# A nanobody against the helical face of Malassezia COX assembly mitochondrial protein

The starting design is a nanobody (VHH) that lies across helices of its target, the COX assembly mitochondrial protein from Malassezia.

Target sequence: MSSENKSRVMSNREYDRFLKDKKLEAFKRCDPLVQEFVHCSQNRLLSVAWACRQQNRNMFNCLREYMSDEAMAKAEKEYLDKNRPSS

Starting nanobody: QVQLQESGGGLVQAGGSLRLSCAASGRPSDIPLSGWYRQAPGKERELVATIFLFDFTRYADSVRGRFTIARDNAKNTVYLQMNSLNPEDTAVYYCNAFSVNIQKRKSYLYWGQGTQVTVSS

Structure prediction before any mutation:
Amino acid sequence: MSSENKSRVMSNREYDRFLKDKKLEAFKRCDPLVQEFVHCSQNRLLSVAWACRQQNRNMFNCLREYMSDEAMAKAEKEYLDKNRPSS
Amino acid sequence: QVQLQESGGGLVQAGGSLRLSCAASGRPSDIPLSGWYRQAPGKERELVATIFLFDFTRYADSVRGRFTIARDNAKNTVYLQMNSLNPEDTAVYYCNAFSVNIQKRKSYLYWGQGTQVTVSS
């Protein structure tokens, strides 16, 4: 029996594109917090991790909301449901 | 581990154009956010433009419509095309590159050493 039934997995190229799109969405959603961290860091020579720790934390918390393992698993399922429905 | 090298600065007459380049070397395989900042004498460094990947861009109000940021992934280079320059654009221009690893909770922020742009009237 042919095993060409359509698998609900992405090719490497498709997954790379999906991942890039998800990164773009996350950075767009978190842009104000990313810019606050970059701004905080621009004049720090030695102590960026300490001096900008709150801005760093705020940025990561925002990005993680969209890019955690759980969020990415949900996004992948939604992508496959839309683009490869199993009807 | 990433090194950034700006080039393309110099002296130009008001109304002229310059194109700045920011070449990344080392191991720059995934740097999603890059930007250009500038610092005039006696002022704080300010945002000029940012680009995420190659299509999400942001500009300071003072340069919108005159400056264009673009990325060439094949060359690991980010460009700033500056048109209709005026003396207020005179500054040292710095590029940066920013990446994050969510799983390791690490951020990577690199700055170039700057290139001087001088616009004479």
């Amino acid at each position: 029996m042919s095993s060409e039934n359509k698998s609900r997995v992405m090719s490497n190229r498709e997954y790379d594109r999906f991942l890039k799109d998800k990164k773009l969405e996350a950075f767009k959603r978190c842009d104000p917090l990313v810019q606050e961290f970059v701004h905080c860091s621009q004049n720090r020579l030695l102590s960026v991790a300490w001096a900008c720790r709150q801005q760093n934390r705020n940025m990561f918390n925002c990005l993680r909301e969209y890019m955690s393992d759980e969020a990415m698993a949900k996004a992948e399922k939604e992508y496959l449901d839309k683009n490869r429905p199993s009807s | 581990q990433v090194q950034l090298q700006e080039s393309g600065g110099g002296l130009v007459q008001a109304g002229g154009s310059l194109r700045l380049s920011c070449a990344a070397s080392g191991r720059p395989s995934d740097i999603p956010l890059s930007g250009w900042y500038r610092q005039a004498p006696g002022k704080e460094r300010e945002l000029v433009a940012t680009i995420f990947l190659f299509d999400f861009t942001r500009y300071a109000d003072s340069v919108r419509g005159r400056f264009t940021i673009a990325r060439d992934n094949a060359k690991n280079t980010v460009y700033l095309q500056m048109n209709s320059l005026n003396p207020e654009d005179t500054a040292v221009y710095y590029c940066n590159a920013f990446s994050v690893n969510i799983q390791k909770r690490k951020s990577y922020l690199y700055w170039g050493q700057g290139t001087q742009v001088t616009v004479s009237s």

Numbering is sequential along each chain, with no antibody scheme, and residues are the nanobody's unless marked as the target's. In CDR3, Phe98, Val100 and Ile102 cover a hydrophobic strip that includes target Phe27, Phe37, Phe60 and Leu63. CDR2 sits around target Leu24, while salt bridges join Asp30 to target Lys23 and Arg58 to target Asp31.

All structures are predicted, and each effect reflects a computed interface score rather than a measurement. Every step is compared with the parent, the best design so far.

## The CDR3 flank and its surroundings

Step 1, Leu109→Phe, is superior by the score and becomes the parent. This CDR3 leucine only grazes target Ser41, whereas the ring rests against both target Ser41 and Phe37, plausibly covering more of the hydrophobic strip. Elsewhere, Phe98 gains target Val38, and Phe52 shifts from target Lys23 and Leu24 toward Asp31.

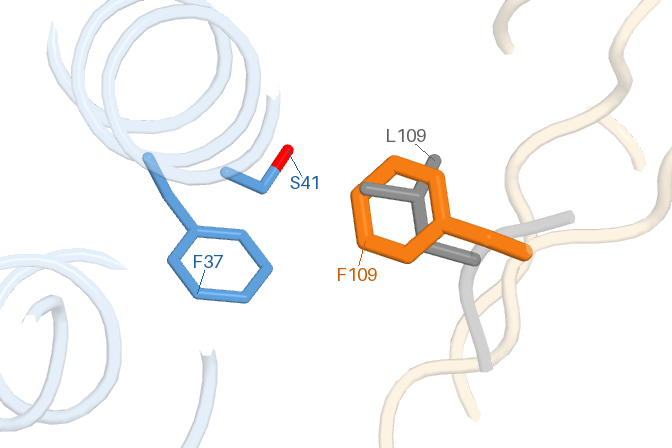
Leu109→Phe beside target Phe37 and Ser41, with the old side chain gray, the new one orange and target residues blue. Here and below, any dashes link polar atoms that lie close in one sampled model; the description keeps to bonds found in a majority of the models.

Step 2 combines Asp30→Asn in CDR1 with Arg105→Pro in CDR3, and the calculation disfavors it. In the parent, Asp30 brushes target Lys23, while Arg105 lies on target Phe60 and hydrogen bonds to target Asn61. Proline cannot make that side-chain bond, but the variant has no reliable pose to inspect.

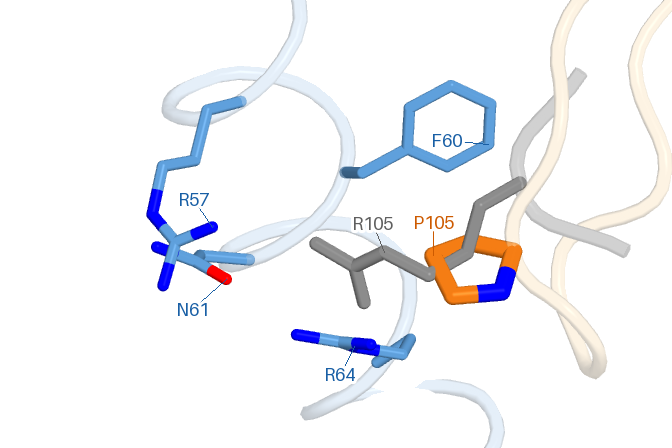
Arg105→Pro near target Phe60, Asn61 and Arg64.

Step 3, Asn101→Asp, scores about level, so the parent stays. Either side chain only skims target Phe60, suggesting that the added charge has little to interact with.

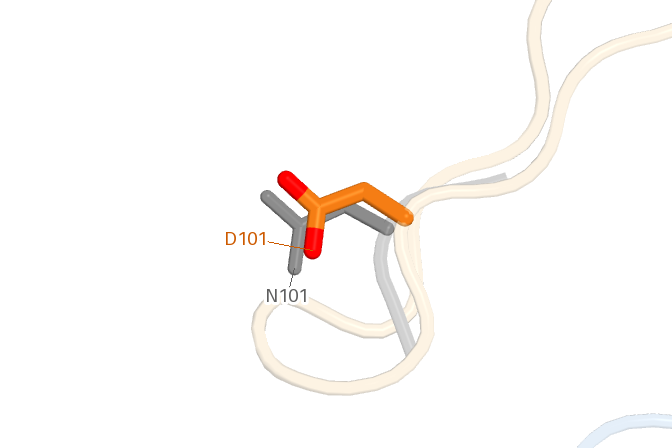
Asn101→Asp, with no target residue close enough to draw.

In step 4, Asn101→Ser with Ser107→Arg is inferior by the score. Ser107 sits against target Phe37, where a long, charged arginine may not fit, although the variant's placement is uncertain.

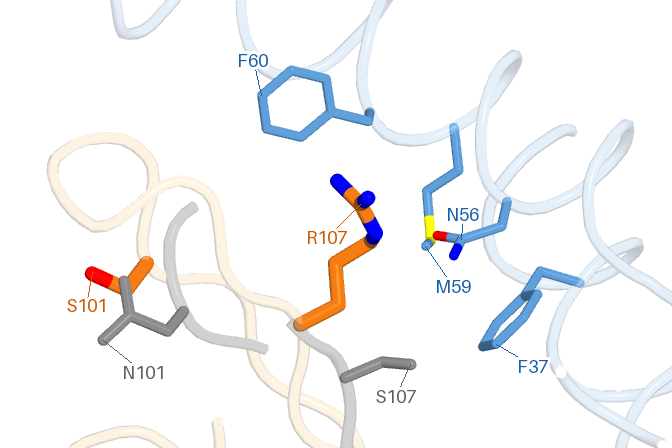
Ser107→Arg and Asn101→Ser with target Phe37, Asn56 and Phe60.

## The hydrophobic strip

Step 5, Leu33→Ile with Ile102→Trp, is strongly disfavored by the calculation. The parent's Leu33 touches target Val38, and Ile102 nestles among target Leu63, Arg64 and Met67. Tryptophan may be too bulky there, but no dependable pose confirms it.

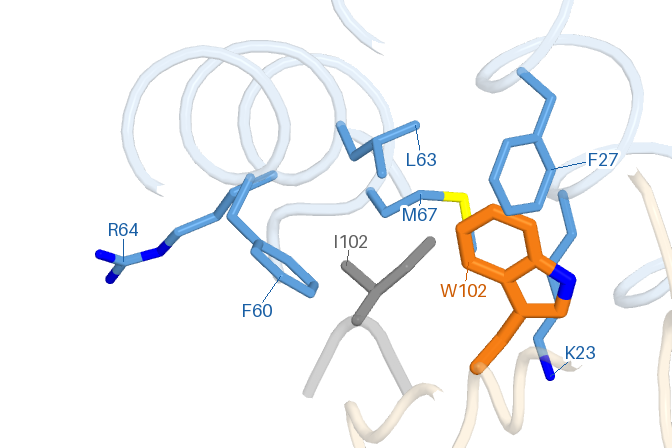
Ile102→Trp, overlaid on the parent's pose, near target Leu63, Arg64 and Met67.

Step 6 pairs Arg58→His with Ile102→Leu and is inferior by the score. The new contacts cannot be assigned. Shorter, mostly neutral histidine probably gives up the salt bridge to target Asp31, while leucine changes the branching beside target Leu63.

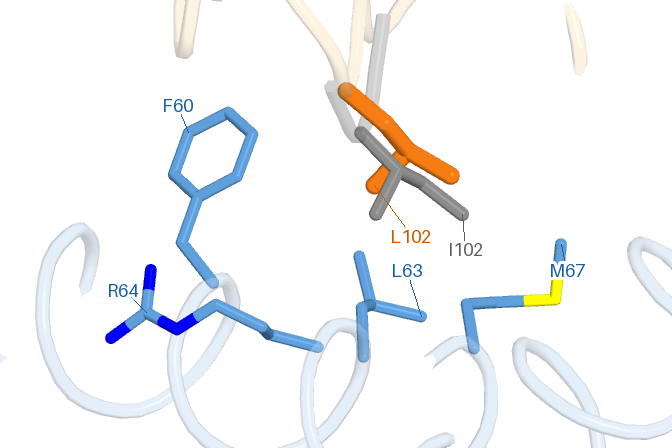
Ile102→Leu among target Phe60, Leu63, Arg64 and Met67.

Step 7, Leu53→Ile with Val100→Phe, is disfavored. In the parent, Leu53 meets target Leu24 and Phe27, and Val100 meets target Phe27 and Phe60. Another ring could crowd these aromatics, though the variant is not placed with confidence.

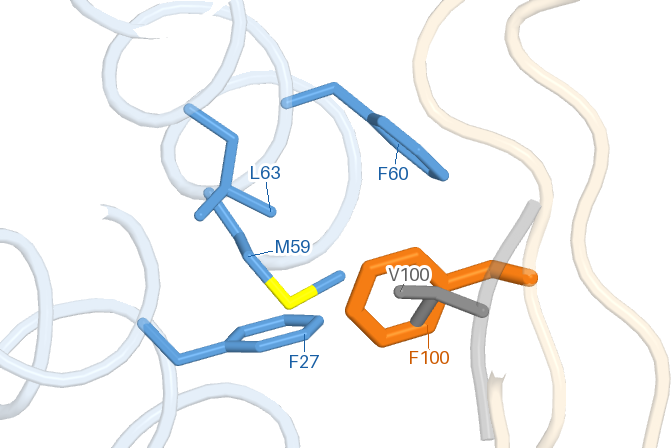
Val100→Phe among target Phe27, Met59, Phe60 and Leu63.

## The rim and the polar contacts

In step 8, Asp30→Tyr with Phe54→Tyr is inferior by the score. Tyr30 trades a marginal contact with target Lys23 for packing against target Leu24 and Phe27, and position 54 stays on target Leu24. These contacts do not explain the decline.

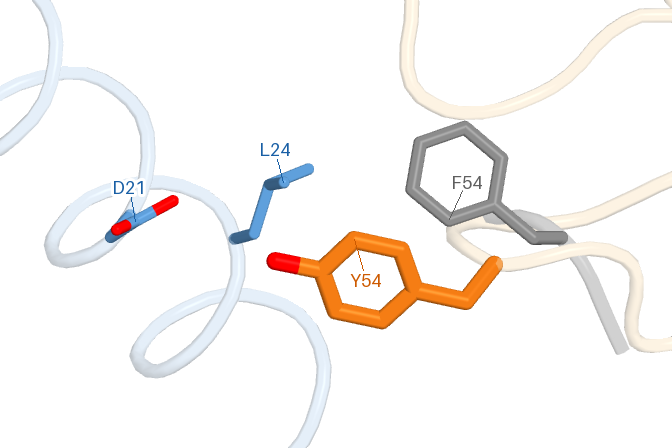
Phe54→Tyr beside target Asp21 and Leu24.

Step 9 makes Arg105→Pro alone, and the calculation disfavors it. Arginine is thus preferred despite the nearby positive charge of target Arg64. With no trustworthy pose, lost contacts to target Phe60 and Asn61 and a constrained loop backbone are both possible causes.

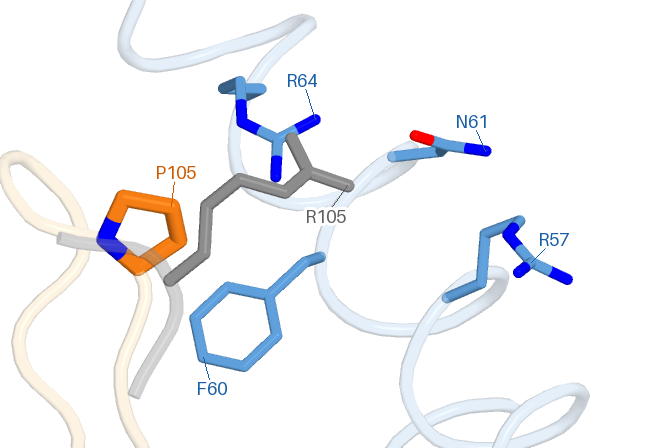
Arg105→Pro with target Arg57, Phe60, Asn61 and Arg64.

Step 10, Leu33→Ile with Phe52→Arg, is favored by the calculation, and both substitutions carry forward. Position 33 stays on target Val38. Phe52 lies against target Phe27 and Asp31, whereas Arg52 forms a salt bridge with that aspartate and a hydrogen bond to target Gln35. Arg58 loses its own bridge to it. A better match to this polar patch is a likely reason, though neither substitution is isolated.

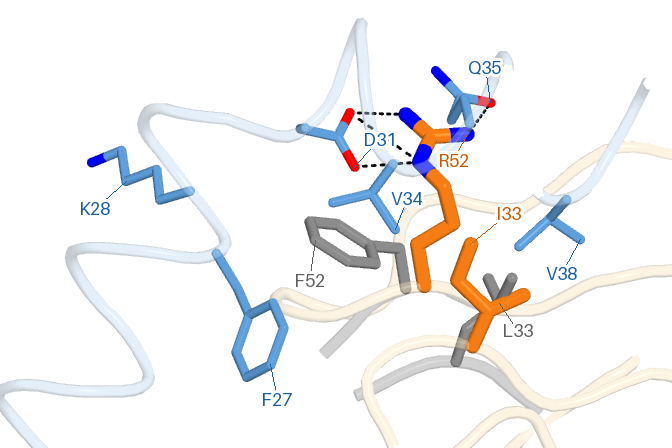
Phe52→Arg and Leu33→Ile with target Asp31, Gln35 and Val38.

## The aromatic center and the loops around it

Step 11, Pro32→Ile with Ser107→Ala, leaves the score essentially unchanged and is not kept. Position 32 still touches target Phe27. Ala107 retains target Phe37 and Phe60 but drops the hydrogen bond to target Asn56, which suggests that bond is dispensable here.

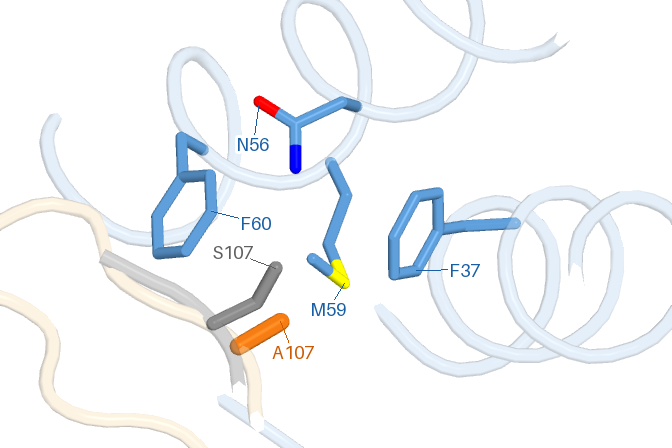
Ser107→Ala beside target Phe37, Asn56 and Phe60.

Step 12, Pro32→Ala with Phe98→Leu, is superior by the score and gives the new parent. Ala32 keeps target Phe27. Phe98 reaches target Val34, Phe37, Val38 and Met59, of which Leu98 retains only Phe37. The Asp30 salt bridge and the Arg52 hydrogen bond to target Gln35 also disappear. The contacts do not account for the gain; smaller side chains may let the loops settle differently.

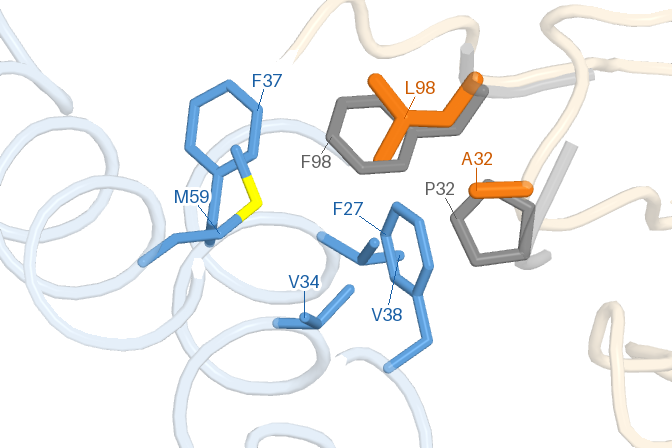
Phe98→Leu and Pro32→Ala with target Phe27, Val34, Phe37 and Met59.

In step 13, Ser29→Asp with Arg105→Pro is far inferior by the score. Position 29 makes no lasting contact in either form. Pro105 stays on target Phe60 but loses the hydrogen bond to target Asn61, consistent with proline's cost in step 9.

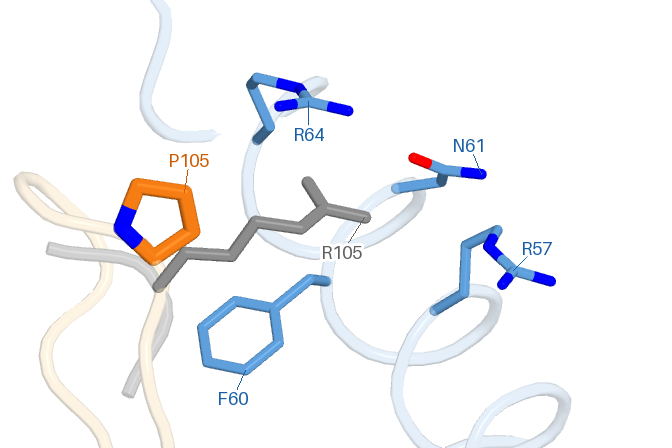
Arg105→Pro beside target Phe60, Asn61 and Arg64.

Step 14, Val100→Leu with Ser107→Ala, is disfavored by the calculation. Leu100 adds target Met59 to its contacts, while Ala107 gains target Phe37 and loses the bond to target Asn56. Ile102 leaves target Phe27 and Phe109 leaves target Val38, so the loop may be sitting less well despite new contacts from Gln103.

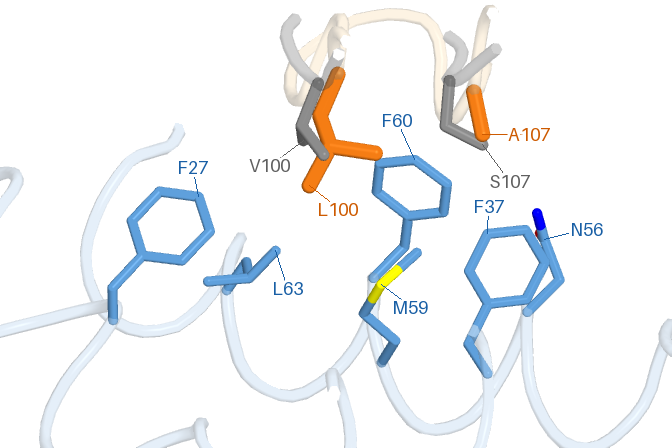
Val100→Leu and Ser107→Ala with target Phe27, Asn56, Met59 and Phe60.

Step 15 joins Leu53→Ile to Phe54→Arg and is greatly inferior by the score. Position 53 keeps its partners. Phe54 spans target Phe27, Lys28 and Asp31, but Arg54 touches only target Leu24. Lost ring packing, or a positive charge near that lysine, could be responsible.

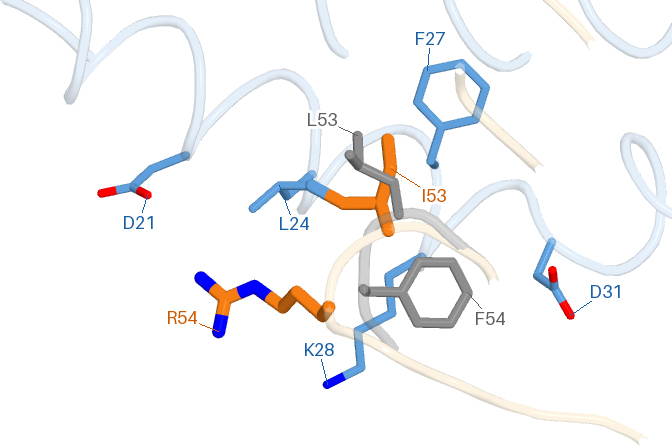
Leu53→Ile and Phe54→Arg with target Leu24, Phe27, Lys28 and Asp31.

Step 16, Gln103→Met with Ser107→Asn, is heavily disfavored. Position 103 hardly reaches target Met67 either way, and Asn107 preserves serine's contacts with target Asn56 and Phe60. Phe109 loses target Val38 as Ile33 gains it, which scarcely explains so large a drop.

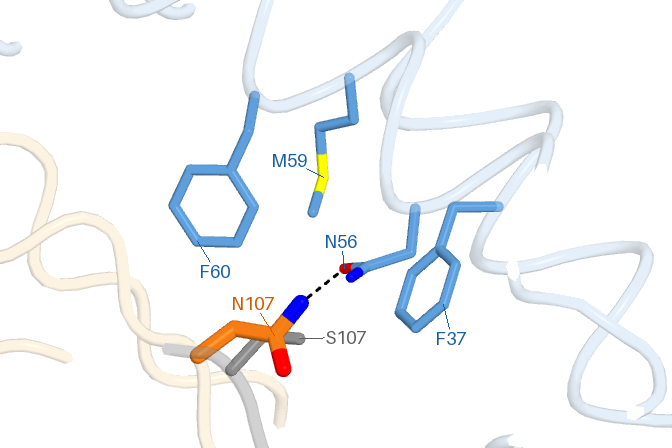
Ser107→Asn near target Phe37, Asn56 and Phe60.

In step 17, Arg52→Tyr with Ser107→Asn is far inferior by the score. Tyr52 hydrogen bonds to target Asp31 and Gln35, and the salt bridge returns to Arg58. Asn107 still bonds to target Asn56, but it also appears in step 16, so the lost charge cannot simply be blamed.

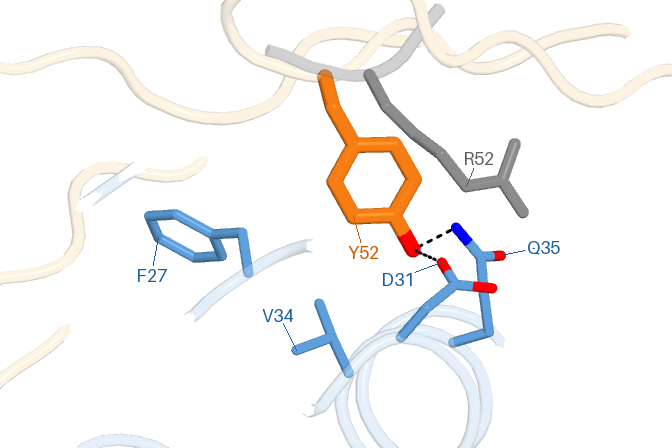
Arg52→Tyr beside target Phe27, Asp31, Val34 and Gln35.

Step 18, Leu98→Tyr with Ser107→Thr, is strongly disfavored by the calculation. Tyr98 keeps target Phe37 and adds target Met59, bringing a hydroxyl to a nonpolar patch. Thr107 loses both the bond to target Asn56 and the contact with target Phe60. Added bulk at either site may displace CDR3.

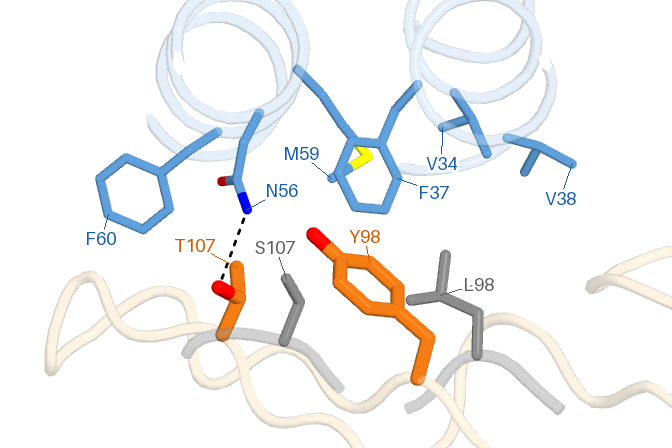
Ser107→Thr and Leu98→Tyr with target Phe37, Asn56, Met59 and Phe60.

## The whole interface

The best design comes from step 12 and carries Pro32→Ala, Leu33→Ile, Phe52→Arg, Phe98→Leu and Leu109→Phe. It is far superior to the start by the score, and its predicted interface is moderately confident.

Final nanobody: QVQLQESGGGLVQAGGSLRLSCAASGRPSDIAISGWYRQAPGKERELVATIRLFDFTRYADSVRGRFTIARDNAKNTVYLQMNSLNPEDTAVYYCNALSVNIQKRKSYFYWGQGTQVTVSS

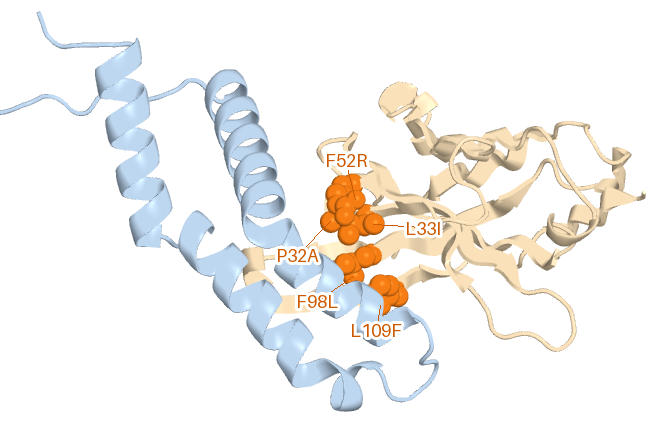
The final complex, with the target pale blue, the nanobody pale orange and the substituted side chains as orange spheres.

The predictions favor a CDR3 that covers the target's hydrophobic strip with modest aliphatic side chains, Leu98, Val100 and Ile102, and an aromatic Phe109 beside target Phe37, the only gain traced to a single substitution. In CDR2 they favor a positive Arg52 facing target Asp31, with hydrophobic Leu53 and Phe54 around target Phe27. Arg105 and a small Ser107 supply hydrogen bonds to target Asn61 and Asn56, respectively.

Proline at 105 is the clearest thing to avoid. Larger residues at 98, 100, 102 and 107, and replacements for Phe54, are also disfavored, though always alongside a second substitution. On this surface, the calculation appears to reward side chains that fit more than side chains that add contacts.